The target was ribosome-binding factor A from Bacteroidota.

Target sequence: MEESKRQKQVARLIQEEMTTLFQREGLSIVQGGMVSISKVAITPDLLEARIYLSFFKIEDPKALLAGIKEKTGELRGALGNKLRNQLRRIPELQFFLDDTLDHVQHMDDLFKRIKDNS

Starting minibinder sequence: EDVRTFPLPEGASEEDADAMLAFWVVNSPGEYRFDPPDGNRRTARVERDGKTRTLTFVVEDGKIVRYEVRLN

All structures and binding effects described here are model predictions, and experiments might show otherwise.

## Variant 1

The change p.Phe23Glu replaced an aromatic ring on the binder's helix that lay against target Met34, Ser36, Ser54, Phe55, Phe56 and Met107. The calculation strongly disfavored this variant relative to the starting design, the first incumbent. No reliable binding pose emerged, probably because a charged carboxylate suited this largely hydrophobic site poorly.

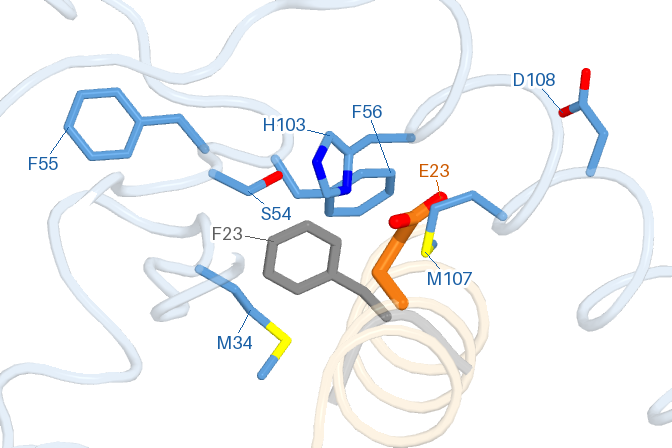
Binder p.Phe23Glu overlaid on the earlier pose, with the old side chain gray, the new one orange and target residues, including Met34, Phe56 and Met107, blue. Here and below, any dashes link polar atoms that lie close in one sampled model; a bond that most other predictions lack is treated as absent in the text.

## Variant 2

Binder Ala19, a helix residue touching target Phe56 and Phe111, was changed by p.Ala19Glu. The variant ranked about level with the incumbent and was not kept. Glutamate retained both contacts and formed a salt bridge to target Lys57, whose benefit may have been offset by placing a charge beside aromatic rings.

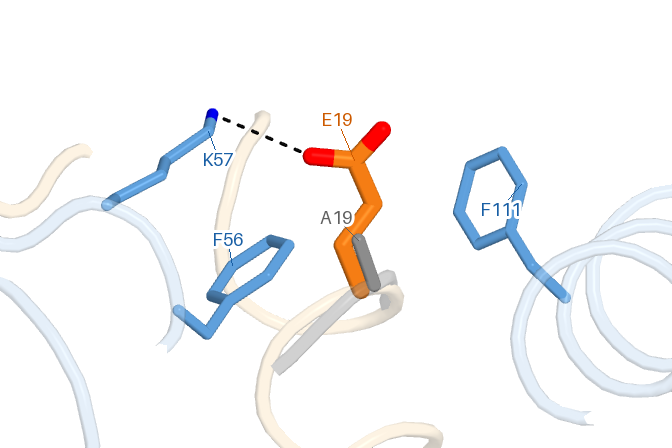
Binder p.Ala19Glu with target Phe56, Lys57 and Phe111.

## Variant 3

In p.Asp16Gly/p.Arg53Gln, the binder lost a helix aspartate paired with target Lys57 and a strand arginine hydrogen-bonded to target Thr20. This variant was expected to be a weaker binder. Its pose was uncertain; the loss of either polar interaction, or glycine's tendency to loosen helices, could have been responsible.

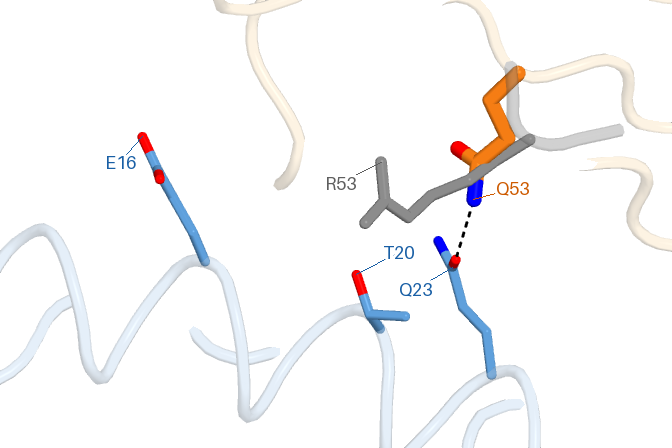
Binder p.Arg53Gln with target Glu16, Thr20 and Gln23.

## Variant 4

The change p.Asn27Asp added a charge at a binder helix position that rested on target Ser36. The calculation showed no clear preference, and the incumbent stayed. Aspartate hydrogen-bonded to target Ser36 and His103 and touched Ile37 and Ser38, but these bonds may only have repaid the cost of shielding a charge from water.

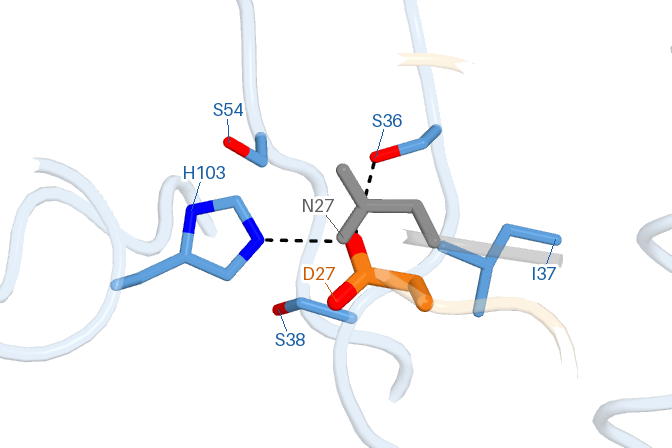
Binder p.Asn27Asp with target Ser36, Ile37, Ser38 and His103.

## Variant 5

Leu71, on the binder's last strand, lay against target Arg24 and was replaced through p.Leu71Lys. By the model, the variant was less likely to bind. It could not be placed reliably, plausibly because a nonpolar contact had been exchanged for a positive charge beside arginine.

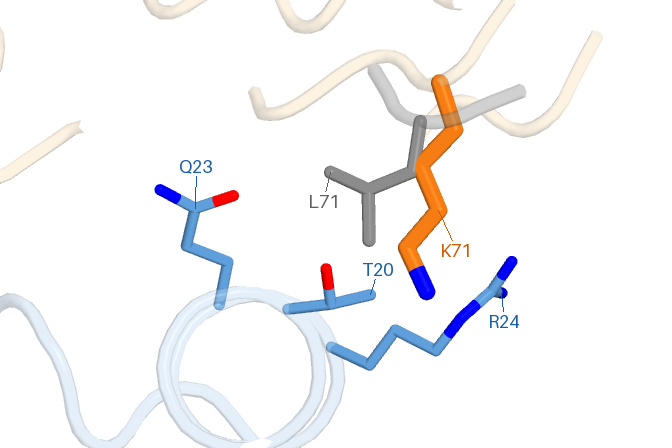
Binder p.Leu71Lys overlaid on the earlier pose, with target Thr20, Gln23 and Arg24.

## Variant 6

The pair p.Ala22Lys/p.Leu55Ile altered a binder helix residue touching target Phe111 and Ile114 and a strand residue that grazed target Met34. The ranking was essentially unchanged, and neither change was retained here. Lys22 touched Ile114 but not Phe111, while Ile55 remained marginal to the interface. Both changes may have been neutral, or their effects may have cancelled.

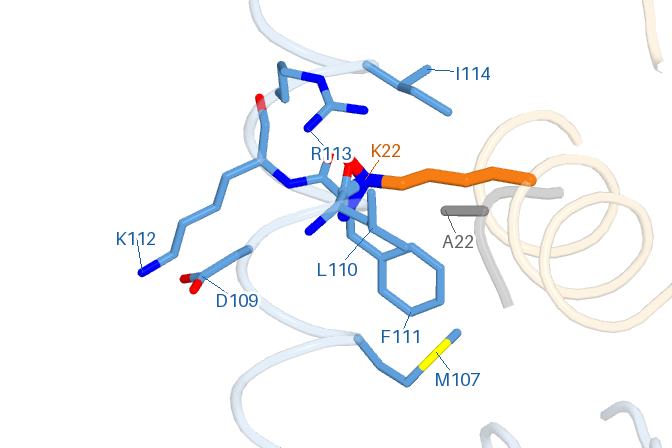
Binder p.Ala22Lys near target Leu110, Phe111 and Ile114.

## Variant 7

The change p.Pro29Ser affected a binder loop residue with no persistent target contact. Predicted binding was comparable to that of the incumbent, which stayed. Serine also made no lasting contact, suggesting that the interface depended little on this side chain.

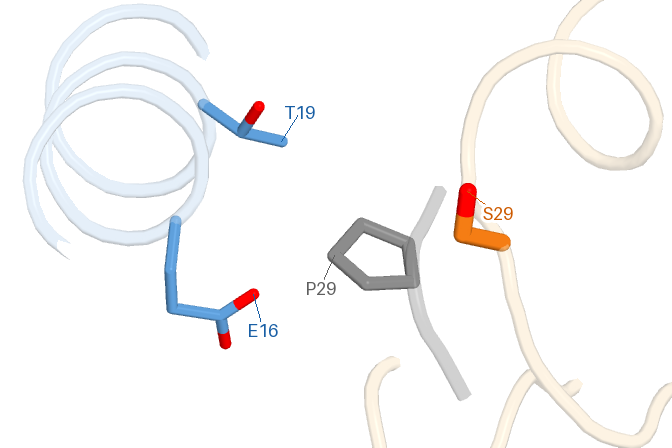
Binder p.Pro29Ser near target Glu16 and Thr19.

## Variant 8

With p.Asp16Ser/p.Phe23Ala, the binder's helix gave up its salt bridge to target Lys57 and the ring lying among target Met34, Phe55, Phe56 and Met107. The variant ranked lower and yielded no dependable pose. Alanine probably left the hydrophobic site unfilled, in keeping with variant 1, although the change at Asp16 may also have contributed.

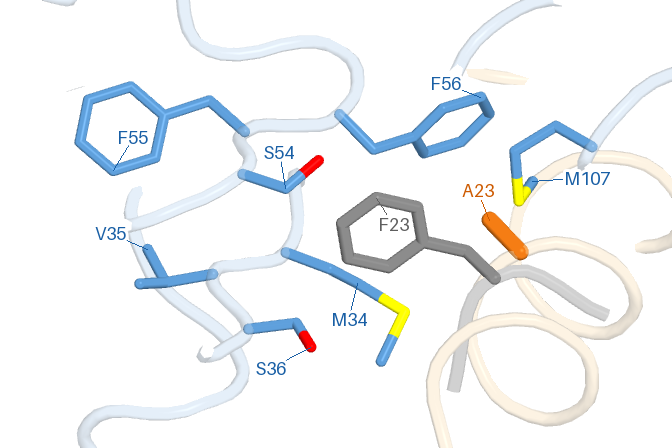
Binder p.Phe23Ala overlaid on the earlier pose, with target Met34, Phe55, Phe56 and Met107.

## Variant 9

Tyr67, a binder strand residue in contact with target Ile29, underwent p.Tyr67Leu. The calculation disfavored the change, and the binding pose was unresolved. Leucine's shorter side chain may have failed to cover Ile29 or to support the binder's fold as the ring had.

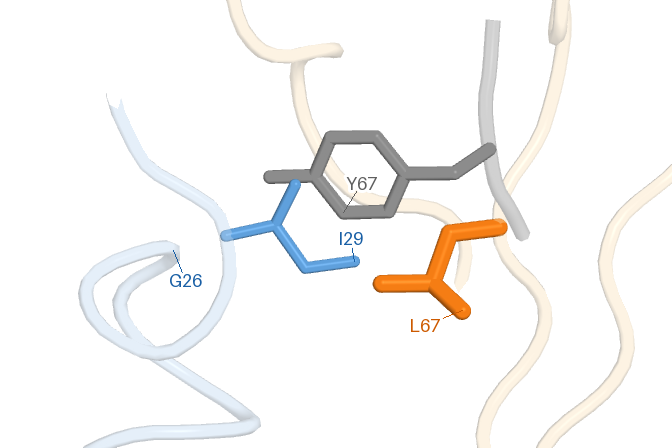
Binder p.Tyr67Leu with target Gly26 and Ile29.

## Variant 10

The pair p.Ala12Ile/p.Val26Met enlarged a binder loop residue with no stable target contact and a helix residue touching target Leu110. The variant was expected to be a much stronger binder and became the incumbent. Ile12 reached target Gly32, while Met26 lay along target His103, His106, Met107 and Leu110. Added nonpolar coverage probably helped, though the gain could not be assigned to either change alone.

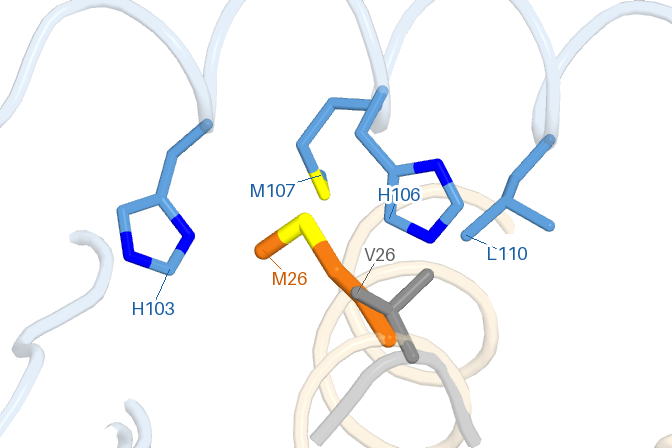
Binder p.Val26Met with target His103, His106, Met107 and Leu110.

## Variant 11

The change p.Leu55Ile, at the binder strand position that skimmed target Met34, was next made alone. It was favored by the calculation and carried forward. Ile55 had no consistent target contact, although binder Pro29 now touched target Glu16. The contacts offered little explanation. A β-branched residue may have suited the strand, a benefit perhaps masked in variant 6 by Lys22 or the different background.

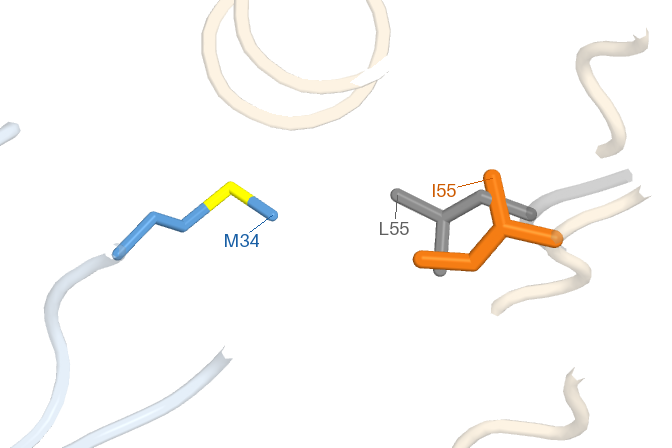
Binder p.Leu55Ile near target Met34.

## Variant 12

Binder Ala19 still touched target Phe56 and Phe111 when p.Ala19Glu was repeated in the current incumbent. The variant was about as likely to bind, by the model, and was set aside. Glutamate kept both contacts, this time without the bridge to target Lys57, suggesting that the bridge had mattered little.

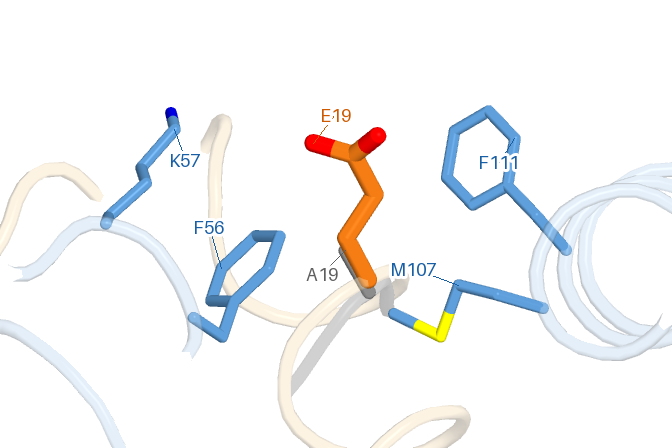
Binder p.Ala19Glu with target Phe56, Lys57, Met107 and Phe111.

## Variant 13

The change p.Ile12Leu shifted the branch point of the binder loop residue resting on target Gly32. This variant ranked lower than the incumbent. Leucine only brushed Gly32, and binder Asp16 lost its packing against target Lys57, although contacts appeared elsewhere. Isoleucine's shape probably fitted better against the backbone exposed at this glycine.

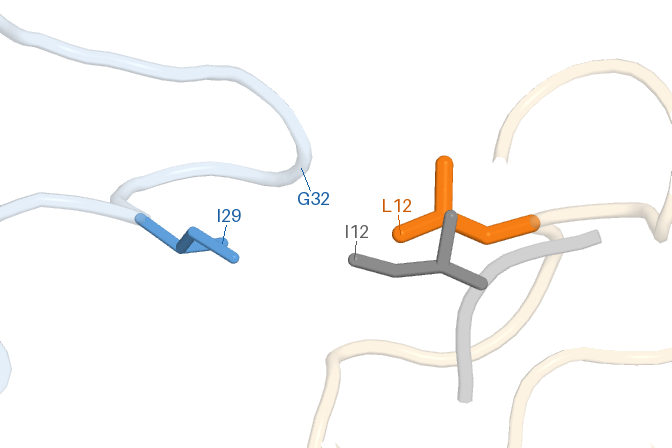
Binder p.Ile12Leu with target Ile29 and Gly32.

## Variant 14

With p.Ala19Leu, a larger hydrophobic group replaced the binder methyl beside target Phe56 and Phe111. The calculation was indifferent, so alanine stayed. Leucine touched the same rings and found no new partner. Together with the glutamate results, this suggested a tolerant position where extra bulk added little.

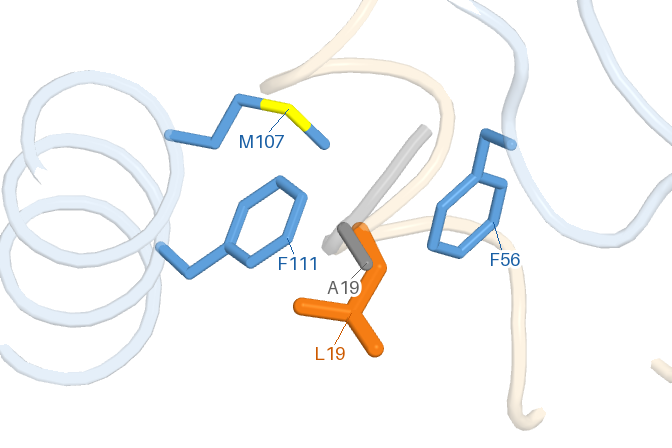
Binder p.Ala19Leu with target Phe56, Met107 and Phe111.

## Variant 15

The change p.Phe34Ala removed a binder loop ring that lay on target Ile114. By the model, the variant was more likely to bind, and it became the incumbent. Ala34 touched target Asn117, while binder Asp18, Leu21 and Ala22 gained contacts with target Lys115, Ile114 and Phe111, respectively. Removing the ring may have let the target's C-terminal helix settle against the binder's helix.

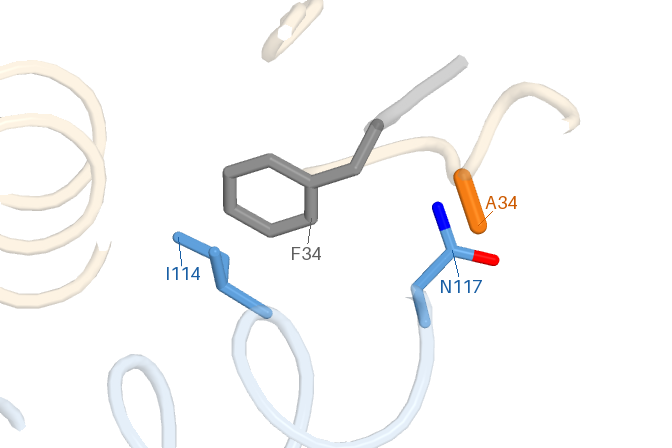
Binder p.Phe34Ala with target Ile114 and Asn117.

## Variant 16

The pair p.Met26Val/p.Asp35Glu shortened the binder helix residue touching target His106, Met107 and Leu110 and lengthened a loop residue whose backbone hydrogen-bonded to target Asn117. Weaker binding was predicted. Val26 kept the same partners, whereas Glu35 made no lasting contact. Either a looser fit by valine or the lost hydrogen bond could have accounted for the decline.

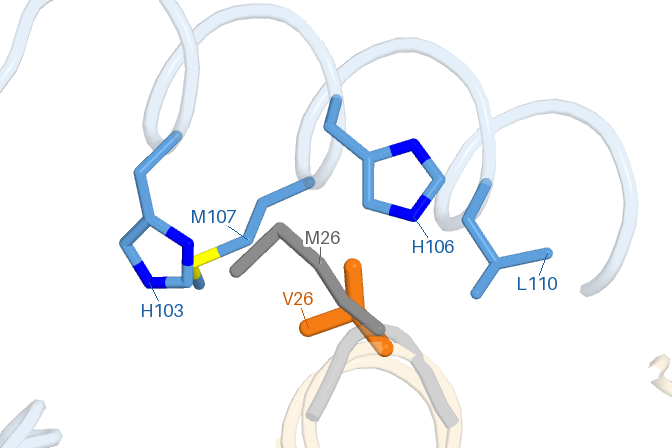
Binder p.Met26Val with target His103, His106, Met107 and Leu110.

## Variant 17

Binder loop residue Tyr32 lay against target Arg113 and Ile114, and strand residue Arg53 hydrogen-bonded to target Thr20 and Gln23; both were changed in p.Tyr32Phe/p.Arg53Tyr. The variant ranked far lower. Phe32 kept its packing but lacked the backbone hydrogen bond to Arg113, and Tyr53 scarcely reached Thr20 and Gln23. Salt bridges from binder Arg4 and Arg48 to target Glu25 and Glu16, respectively, also disappeared. Disruption of this polar network was a likely cause, though neither change was isolated.

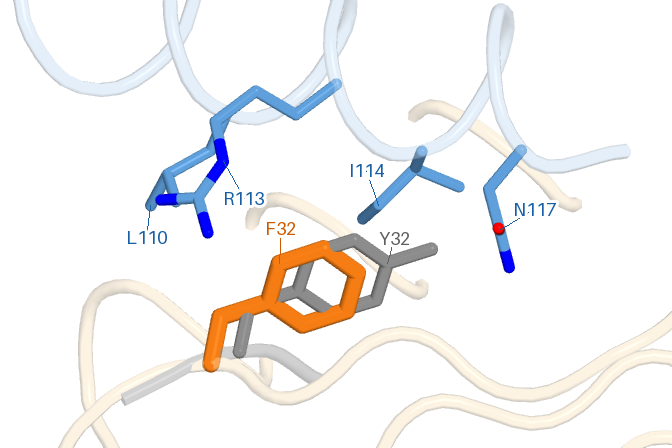
Binder p.Tyr32Phe with target Leu110, Arg113, Ile114 and Asn117.

## Variant 18

The change p.Asp35His replaced the binder loop residue whose backbone bonded to target Asn117. The variant ranked alongside the incumbent and was not adopted. Histidine preserved the hydrogen bond, which glutamate had not in variant 16, suggesting that backbone placement mattered more here than negative charge.

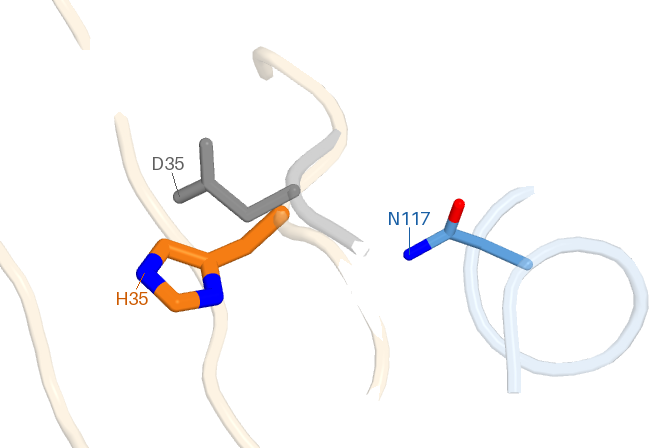
Binder p.Asp35His with target Asn117.

## Variant 19

In p.Met20Trp/p.Val69Ser, the changes fell on a binder helix residue touching target Ile29, Met34 and Phe56 and a strand residue touching target Gln23. The calculation heavily disfavored the pair. Trp20 additionally reached target Gly32, Gly33 and Lys57, but binder Ile12 and Asp16 lost their packing on Gly32 and Lys57, and Ser69 made only slight contact with Gln23. Tryptophan may have crowded out its neighbors, although serine could also have weakened the strand's packing.

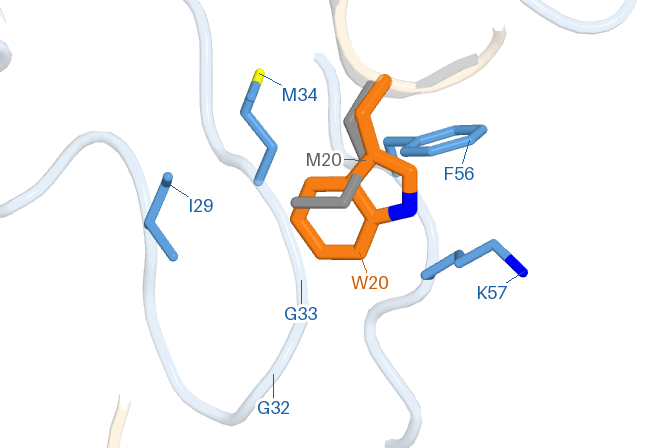
Binder p.Met20Trp with target Ile29, Gly32, Met34, Phe56 and Lys57.

## Final design and target preferences

The best design was variant 15, which carried p.Ala12Ile/p.Val26Met/p.Phe34Ala/p.Leu55Ile. It ranked far higher than the starting design, and its interface was predicted with confidence.

Final sequence: EDVRTFPLPEGISEEDADAMLAFWVMNSPGEYRADPPDGNRRTARVERDGKTRTITFVVEDGKIVRYEVRLN

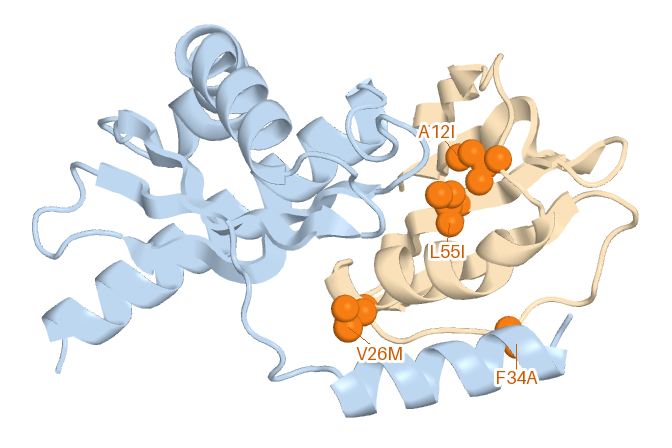
The final complex, with the target pale blue, the binder pale orange and side chains differing from the start shown as orange spheres.

The predictions favored a hydrophobic center, with binder Phe23 among target Met34, Phe55, Phe56 and Met107, and aromatic Tyr67 against target Ile29. They also favored β-branched isoleucine at binder position 12, against target Gly32, and at position 55, along with nonpolar Leu71 beside target Arg24. A small residue was preferred at binder position 34, near the target's C-terminal helix.

Less directly, paired changes supported flexible methionines at binder positions 20 and 26, facing target Met34 and Leu110, respectively. They likewise supported acidic Asp16 opposite target Lys57, and Arg53 as a hydrogen-bond donor to target Thr20 and Gln23. Binder positions 19, 27 and 29 tolerated the substitutions tried without benefiting.

The calculations argued against a negative charge at binder position 23, a positive charge at 71, leucine at 12 or 67, and probably excess bulk at 20. Overall, they favored a close nonpolar fit with the surrounding polar interactions intact, and did not reliably reward additional contacts.